# Refining a Small Binder Against a Cupin Domain, One Step at a Time

The target is a ChrR-like cupin domain-containing protein from Brevibacillus. Cupins are a large family of proteins built around a barrel of β-strands.

Target sequence: MPGTYFKLLFCDLVSGNFTLLLKVDPNIKAAIHWHLHNTEAYIIEGGFYYEDGDDKGYAGYYTCESAGAIHEPFTAPEGVTMLAISHGPIGGYTDDGQLALMADARLHYLMARENGAVEFTTLVDYTHGSL

The binder is a small helical protein of 82 residues, and this is where it begins.

Starting design: QEWIHMSIETMVEVFLKVFFSEENREEVRRVIKKSGDSEEARFRLVQLLSQIQAFNGDDLNDDEIYELLVFLFEDFGIEFER

Backbone model:
């Protein structure tokens, strides 16, 4: 995921919900992605839009990408920083429509842990070994 | 808390640590390197490992998962040298 960064704030391995700060560099076309559940976002800085010219969100705006939505947004020239609340996994697709990645709460936690970045993550983990 | 790059390399490393013993991880890394060190191949590896974990990862040992990966990568025309 070129130019795409996160900080994991909350991770619930029981429900599959996770909350992160998401930062995407300027002028990045997001991979086609599919939300299995609603993903809510509050835009902190910059914004994103579709290639056809309508902005999807600006700083100070709330957005919600509903379950089953498939998107190809571009980041604004100043990039985007948002608080994202995901109620389930996010799918990444290749340009030919193949599922390339499913990013769930567990994957985000393991990536954050691999990078030593879970000190301030609130973790709900009643699975006792799925990590 | 530092920003974490959503990198394919980190995802591969995470899945290797989940699925394989330390000895077998080095062998899998070597096979990936010999079979093509492309972002597409690494994406496909992450996809296959994620699917195996979701469905029956706990039922397979390290050697069985490795043989499954070798078989699936060969199906995509990516040859492994073991």
């Amino acid at each position: 995921m070129p130019g795409t960064y996160f900080k994991l704030l909350f991770c619930d391995l029981v429900s599959g919900n996770f909350t992160l700060l998401l930062k995407v560099d300027p002028n990045i076309k997001a991979a086609i992605h599919w939300h299995l559940h609603n993903t809510e976002a509050y835009i902190i800085e910059g914004g994103f839009y579709y290639e056809d010219g309508d902005d999807k969100g600006y700083a100070g705006y709330y957005t919600c990408e509903s379950a089953g939505a498939i998107h190809e947004p571009f980041t604004a020239p100043e990039g985007v920083t948002m608080l994202a609340i995901s109620h389930g996994p996010i799918g990444g697709y290749t340009d030919d429509g193949q599922l390339a990645l499913m990013a769930d709460a567990r994957l985000h936690y393991l990536m954050a842990r691999e990078n030593g970045a879970v000190e301030f993550t609130t973790l709900v983990d009643y699975t006792h070994g799925s990590l | 808390q530092e920003w974490i790059h959503m990198s394919i390399e980190t995802m591969v490393e995470v899945f290797l640590k989940v699925f394989f013993s330390e000895e077998n991880r080095e062998e899998v890394r070597r096979v990936i390197k010999k079979s093509g060190d492309s972002e597409e191949a690494r994406f496909r590896l992450v996809q296959l490992l994620s699917q195996i974990q979701a469905f029956n990862g706990d039922d397979l040992n390290d050697d069985e998962i490795y043989e499954l990966l070798v078989f699936l990568f060969e199906d995509f025309g990516i040859e492994f040298e073991r």

Every structure and every binding outcome described here is computed; nothing has been measured.

In the model, the binder's first six residues run along a target strand, T4 to K7. Binder I4 and M6 share backbone hydrogen bonds with that strand, while binder W3 covers a broad patch formed by Y5, F6, K7, L21, L22 and K23 of the target. The binder's first helix lies over a target helix: M11, V14 and F15 meet the greasy residues L101, L107, L110 and M111, and K17 forms a salt bridge with target E114. The binder's third helix sits near target L101 but has little steady contact.

Each step changes a few residues of the working design, the best version so far. Changes are kept only if the prediction improves.

## Step 1: I4L, V14L and V46R

The I4L, V14L, V46R variant is predicted to bind the target worse, so the working design stays as it is. Binder I4 packs on target F6, A112, N115 and A117, V14 lies on L110 and M111, and V46 only grazes L101. The model gives the variant no trustworthy placement, so its new contacts can't be read. One likely problem is V46R, which brings a positive charge towards greasy L101. The three changes came together, so the blame can't be divided.

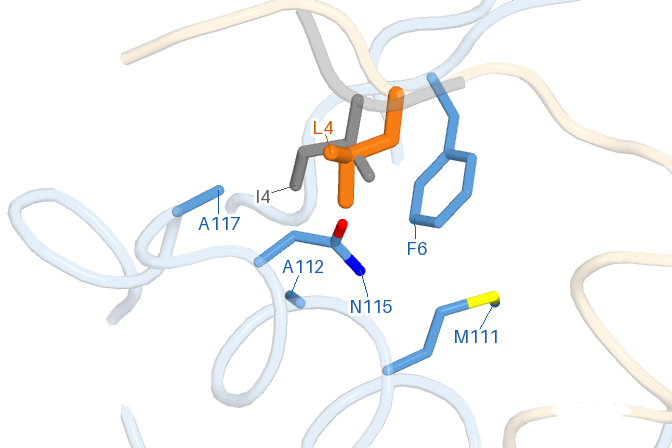
Close-up of I4L near target F6, M111, A112, N115 and A117, with the old side chain in gray, the new one in orange and the target in blue. Throughout, dashed lines are the polar contacts of just the one model drawn; the discussion ignores those that don't recur across predictions.

## Step 2: W3Q and S50I

W3Q with S50I seems to diminish predicted affinity, and neither change is kept. Binder W3 is the large aromatic residue spread over target Y5, F6, L21 and L22 and the lysines K7 and K23. S50, in the third helix, has no steady contact to lose. Glutamine is smaller and polar, so it probably covers that patch poorly, though the variant's own pose is too uncertain to show this.

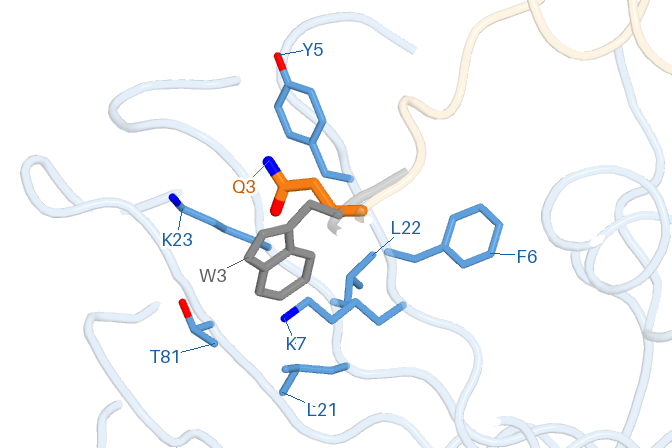
Close-up of W3Q beside target Y5, F6, K7, L21, L22 and K23.

## Step 3: W3E and Q47F

The binder bearing W3E and Q47F is predicted to engage the target less tightly than the working design does, and both changes are dropped. The same tryptophan patch is at stake, while Q47 in the third helix starts without steady contact. Glutamate could in principle attract target K7 and K23, but it gives up the broad aromatic surface, which may matter more. Again, no reliable pose shows where the new side chains go.

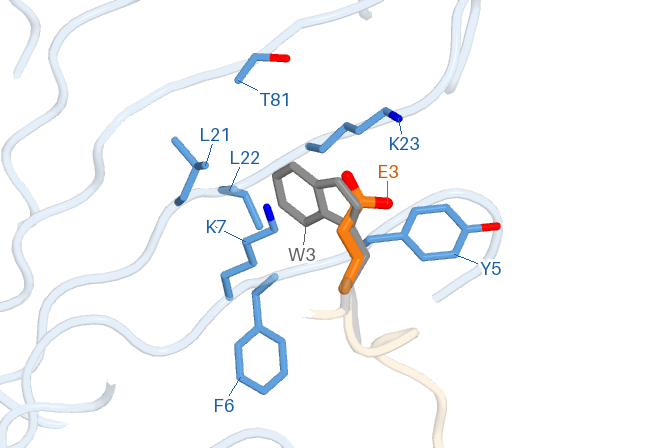
Close-up of W3E beside target Y5, F6, K7, L21, L22 and K23.

## Step 4: V14L and F43L

Against the working design, the V14L, F43L variant loses on predicted affinity, and it is set aside. Binder V14 already packs on target L110 and M111, and leucine is just as greasy but larger. The extra bulk may be hard to fit between the two helices. F43, in the third helix, has no steady target contact at this point, so the contacts say nothing about its share.

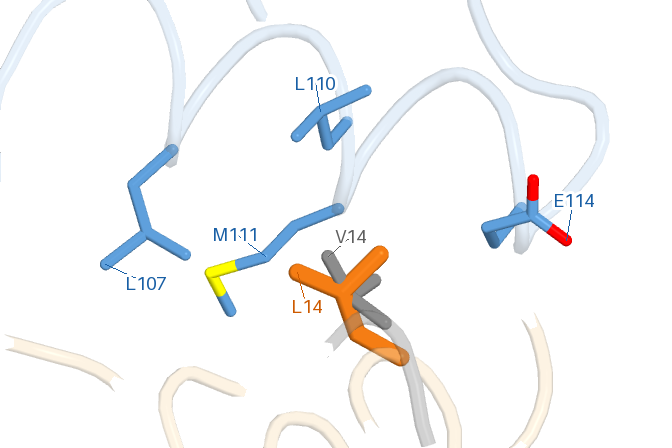
Close-up of V14L near target L107, L110, M111 and E114.

## Step 5: H5V, M11Q and V18A

The H5V, M11Q, V18A variant is predicted to bind the target worse, and the working design is unchanged. The side chain of binder H5 hydrogen-bonds to the backbone of target M1 and rests on Y5. M11 packs on target L101 and M111, and V18 lightly touches R106 and L110. M11Q is a plausible culprit, since it puts a polar group against greasy neighbors, but no variant tests it alone.

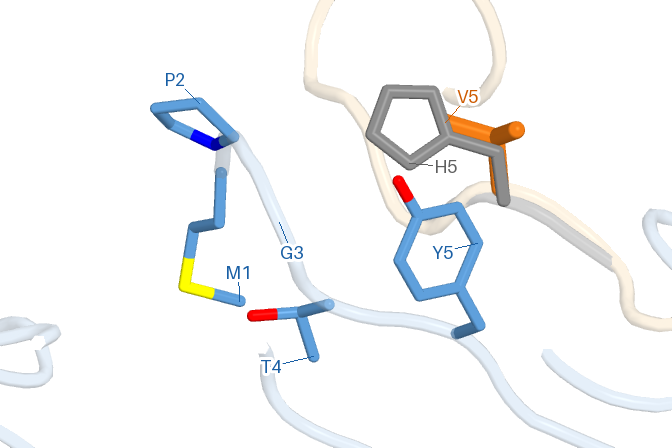
Close-up of H5V near target M1, T4 and Y5.

## Step 6: I4M, F15K and K17R

I4M, F15K and K17R together seem to diminish predicted affinity, and none is carried forward. Binder F15 packs on target L107, so F15K trades a greasy ring for a positive charge at a greasy spot, the likeliest source of trouble. K17R keeps the positive charge that faces target E114. I4M replaces a compact side chain with a longer one. The variant's pose is too unsure to separate these effects.

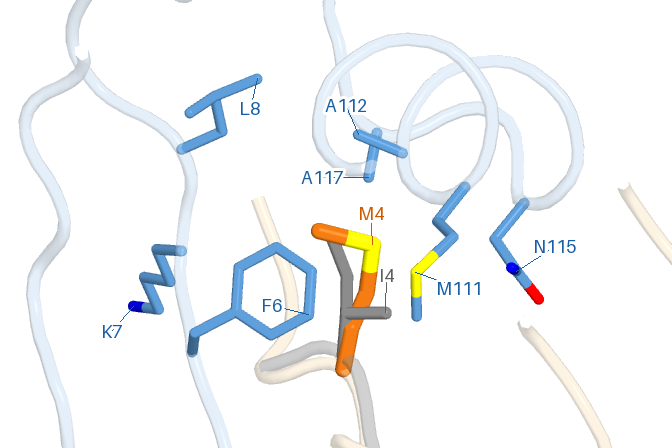
Close-up of I4M near target F6, M111, A112, N115 and A117.

## Step 7: I4V and E40K

The binder bearing I4V and E40K is predicted to engage the target more tightly than the working design does, so both changes are kept. V4 still shares backbone hydrogen bonds with target F6 and packs on F6, A112 and N115; it gives up A117 and gains M111. Valine is smaller than isoleucine, which may let this crowded stretch settle. K40 touches nothing on the target, just as E40 did. Elsewhere, binder F43 now packs on target A100, F55 packs on M102, and the S50 side chain hydrogen-bonds to the backbone of M102.

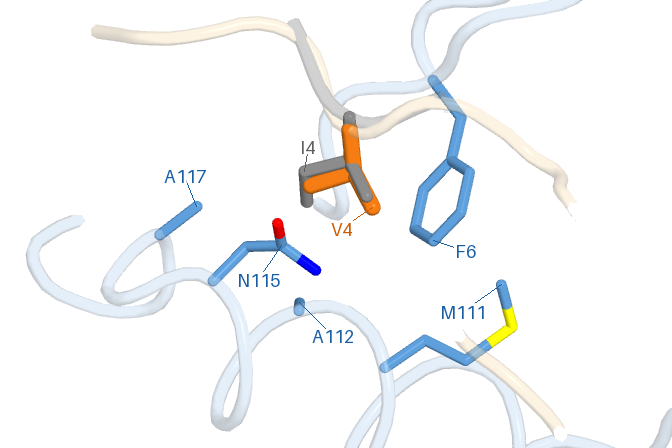
Close-up of I4V near target F6, M111, A112, N115 and A117.

## Step 8: I8A and T10N

Against the working design, the I8A, T10N variant ties on predicted affinity, and the working design stays. A8 still only brushes target M1, and N10 still packs on M111, as T10 did. The lack of effect fits how little these positions change. Some contacts do shift nearby: binder H5 loses its hydrogen bond to M1 and K17 its salt bridge with E114, while V18 comes to rest on E114.

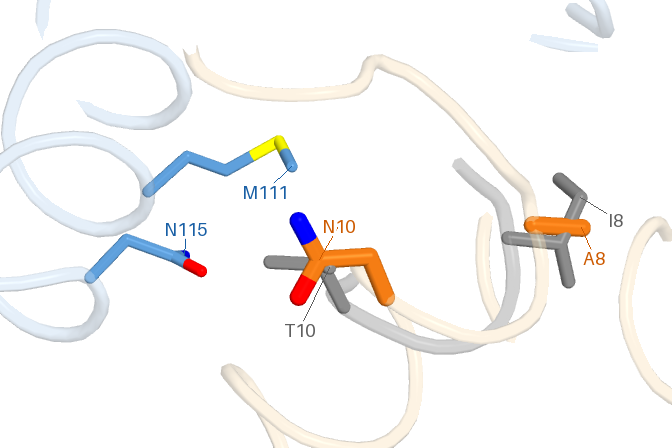
Close-up of I8A and T10N near target M111 and N115.

## Step 9: H5P and V14S

The H5P, V14S variant is predicted to bind the target better, and both changes join the working design. P5 still packs on target Y5, without the histidine's hydrogen bond to M1. S14 gives up L110 but stays on M111 and forms a hydrogen bond with target N115. A small polar side chain may suit this spot, where greasy and polar target residues meet. Binder F15 also picks up L110, while K17 loses its salt bridge with E114. Which change helps more is unknown.

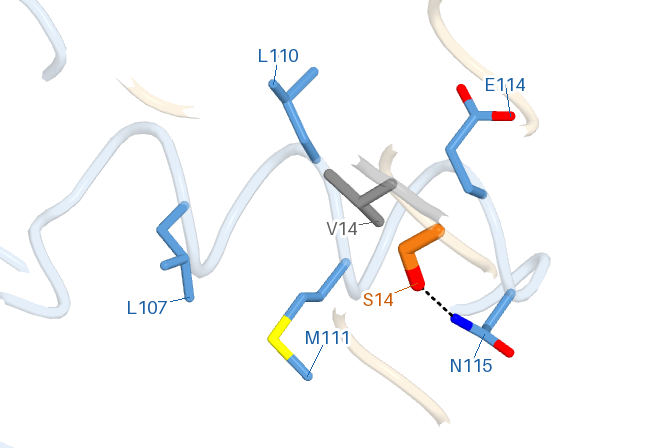
Close-up of V14S near target L107, L110, M111, E114 and N115.

## Step 10: W3E and Q47V

W3E with Q47V seems to diminish predicted affinity by a wide margin, and both are rejected. In the working design, W3 still covers target Y5, F6, K7, L21, L22 and K23, while Q47 barely meets A100 and L101. The loss of the large aromatic surface is again the simplest explanation. The partner change differs from the one in step 3, yet W3E has still not been tried alone, and the new pose is unreliable.

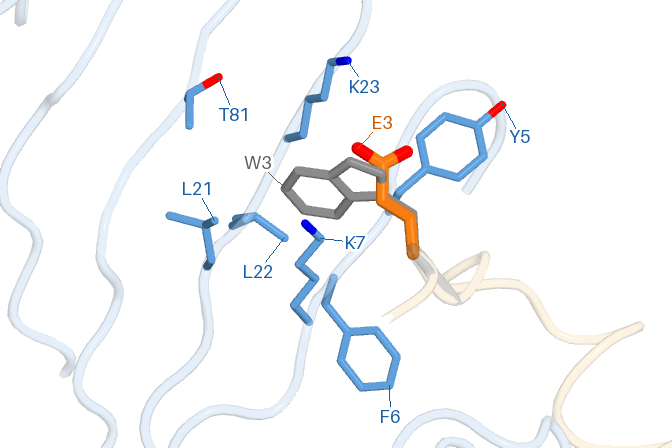
Close-up of W3E beside target Y5, F6, K7, L21, L22 and K23.

## Step 11: A54N and E81K

The binder bearing A54N and E81K is predicted to engage the target about as tightly as the working design does, so neither change is adopted. N54 lightly touches target S130, where A54 touched nothing, and K81 has no steady contact, like E81 before it. Neither site is pressed against the target, which probably explains the small effect.

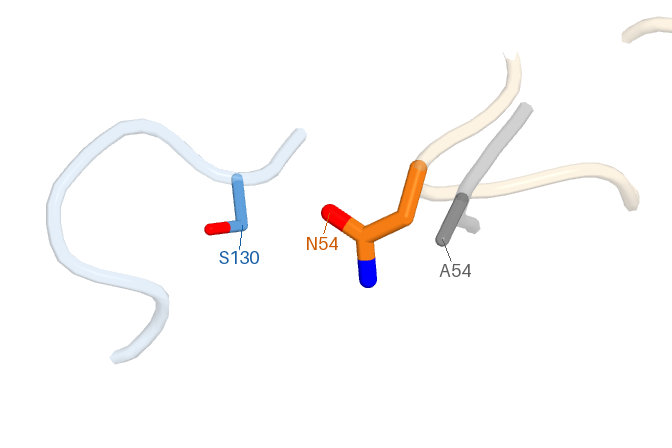
Close-up of A54N near target S130.

## Step 12: M6K and L49F

Against the working design, the M6K, L49F variant loses on predicted affinity and is dropped. K6 keeps the backbone hydrogen bond with target T4, stays against F6 and L22, and even gains a hydrogen bond with H108. It loses contact with M1, however, and a charged group among greasy residues is probably costly. F49 has no steady contact, where L49 only brushed R106.

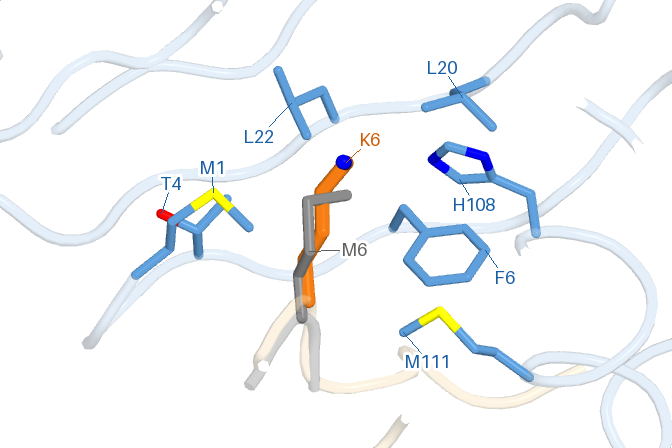
Close-up of M6K near target M1, T4, F6, L22 and H108.

## Step 13: Q1R, F43H and V46T

The Q1R, F43H, V46T variant is predicted to bind the target far worse, and the working design stands. The side chain of binder Q1 hydrogen-bonds to the backbone of target L8, A117 and F120. F43 packs on A100 and V46 on L101. Both third-helix changes put more polar side chains against greasy target residues, a likely handicap. No confident pose emerges, and the share owed to Q1R stays open.

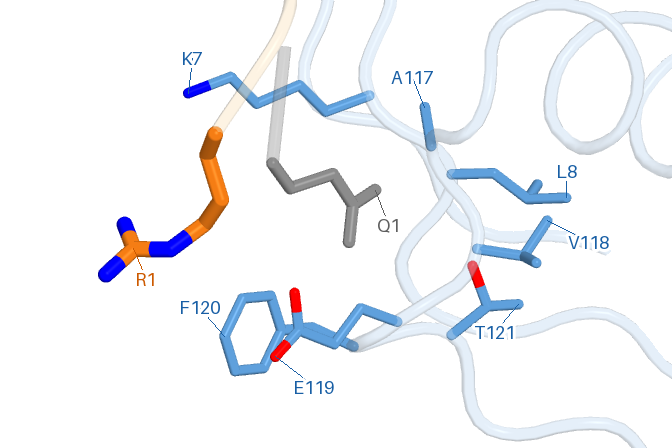
Close-up of Q1R near target K7, L8, A117, E119 and F120.

## Step 14: E2A, V18P and A54E

E2A, V18P and A54E together seem to diminish predicted affinity sharply, and all are discarded. Binder E2 barely reaches target F6, K7 and A117, and A54 reaches nothing. V18 sits in the first helix and packs on L110 and E114. Proline tends to disrupt helices, so V18P is the natural suspect, though the changes were never separated.

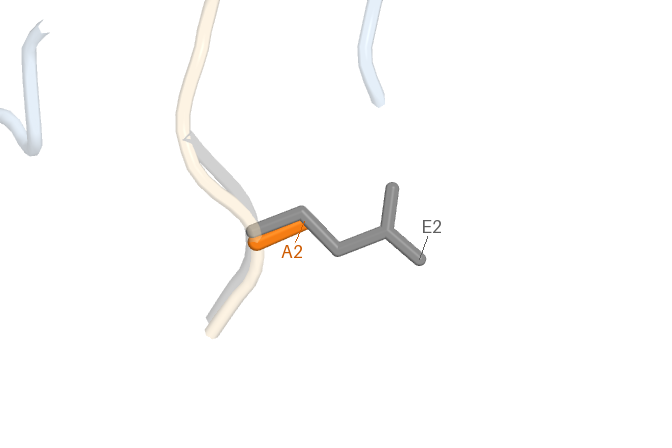
Close-up of E2A, with no target residue close enough to be drawn.

## Step 15: E2P, F15L and R25Q

The binder bearing E2P, F15L and R25Q is predicted to engage the target more tightly than the working design does, so all three changes are kept. P2 packs on target G116 and A117, where E2 made only glancing contact; an uncharged side chain may sit better against these small residues. L15 stays on L107 but gives up L110. Q25 is away from the target, as R25 was. The gain belongs to the group.

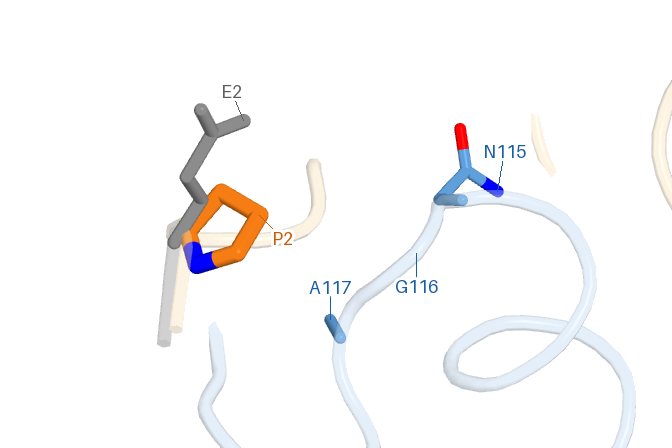
Close-up of E2P near target N115, G116 and A117.

## Step 16: Q1S and A54N

Against the working design, the Q1S, A54N variant wins on predicted affinity, and both changes are carried forward. S1 keeps its backbone hydrogen bond to target K7 and its side-chain hydrogen bond to the backbone of A117, but gives up contacts with L8, V118, E119 and F120. N54 makes no steady contact. The interface at these positions has shrunk, so the contacts don't explain the gain.

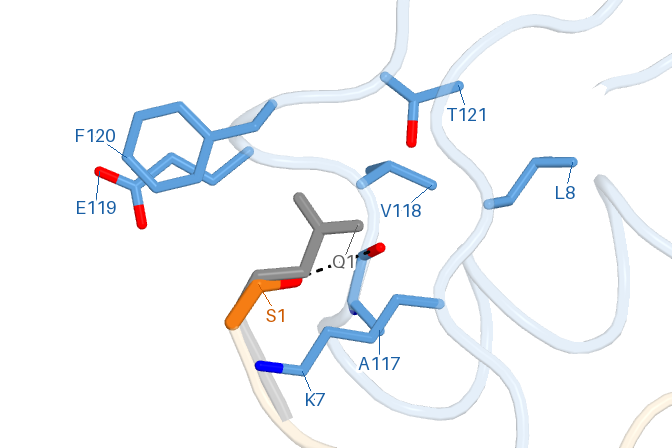
Close-up of Q1S near target K7, L8, A117, V118, E119 and F120.

## Step 17: S14E and F43M

The S14E, F43M variant is predicted to bind the target far worse, and neither change is kept. E14 still packs on target M111 and E114 but loses the hydrogen bond with N115, and its negative charge now sits close to that of E114. This repulsion is a reasonable explanation. M43 keeps G92, Y93, T94 and A100 but loses L101, so it may contribute too.

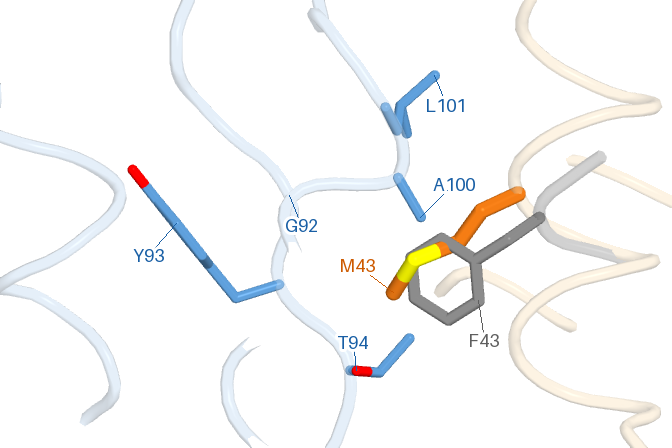
Close-up of F43M near target G92, Y93, T94, A100 and L101.

## The final design

The best design overall is the one reached in step 16, and it is predicted to bind far better than the starting design.

Final design: SPWVPMSIETMVESLLKVFFSEENQEEVRRVIKKSGDSEKARFRLVQLLSQIQNFNGDDLNDDEIYELLVFLFEDFGIEFER

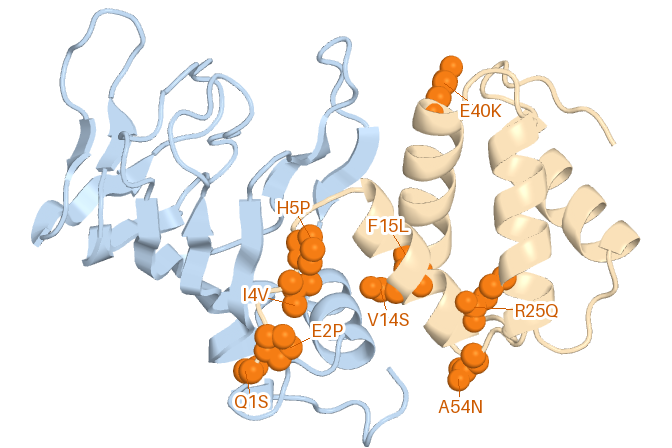
The whole final complex, with the target in pale blue, the binder in pale orange and the side chains that differ from the start as orange spheres.

## What this target wants from a binder

The predictions favor a binder whose first residues run along the target's T4 to K7 strand. Position 3 seems to need a large aromatic: every variant without W3 loses, though always with a partner change. At position 4, valine is favored over isoleucine, leucine and methionine, again only in combinations. Position 6 appears to prefer greasy methionine to lysine. At the very start, small or uncharged side chains do well, with serine at position 1 and proline at position 2, while arginine at position 1 appears only in a variant that fares badly.

On the first helix, greasy side chains at positions 11 and 15 suit target L101, L107 and M111. Position 14 favors a small polar residue that can reach N115, and glutamate there risks repulsion from E114. Proline inside this helix is best avoided.

On the third helix, the predictions favor keeping phenylalanine at position 43 and valine at position 46, facing target A100 and L101. Leucine, histidine and methionine at 43, and arginine and threonine at 46, all appear in losing variants. Since nearly every step mixes changes, these are leanings to test one at a time, and only experiment can show whether the final design binds.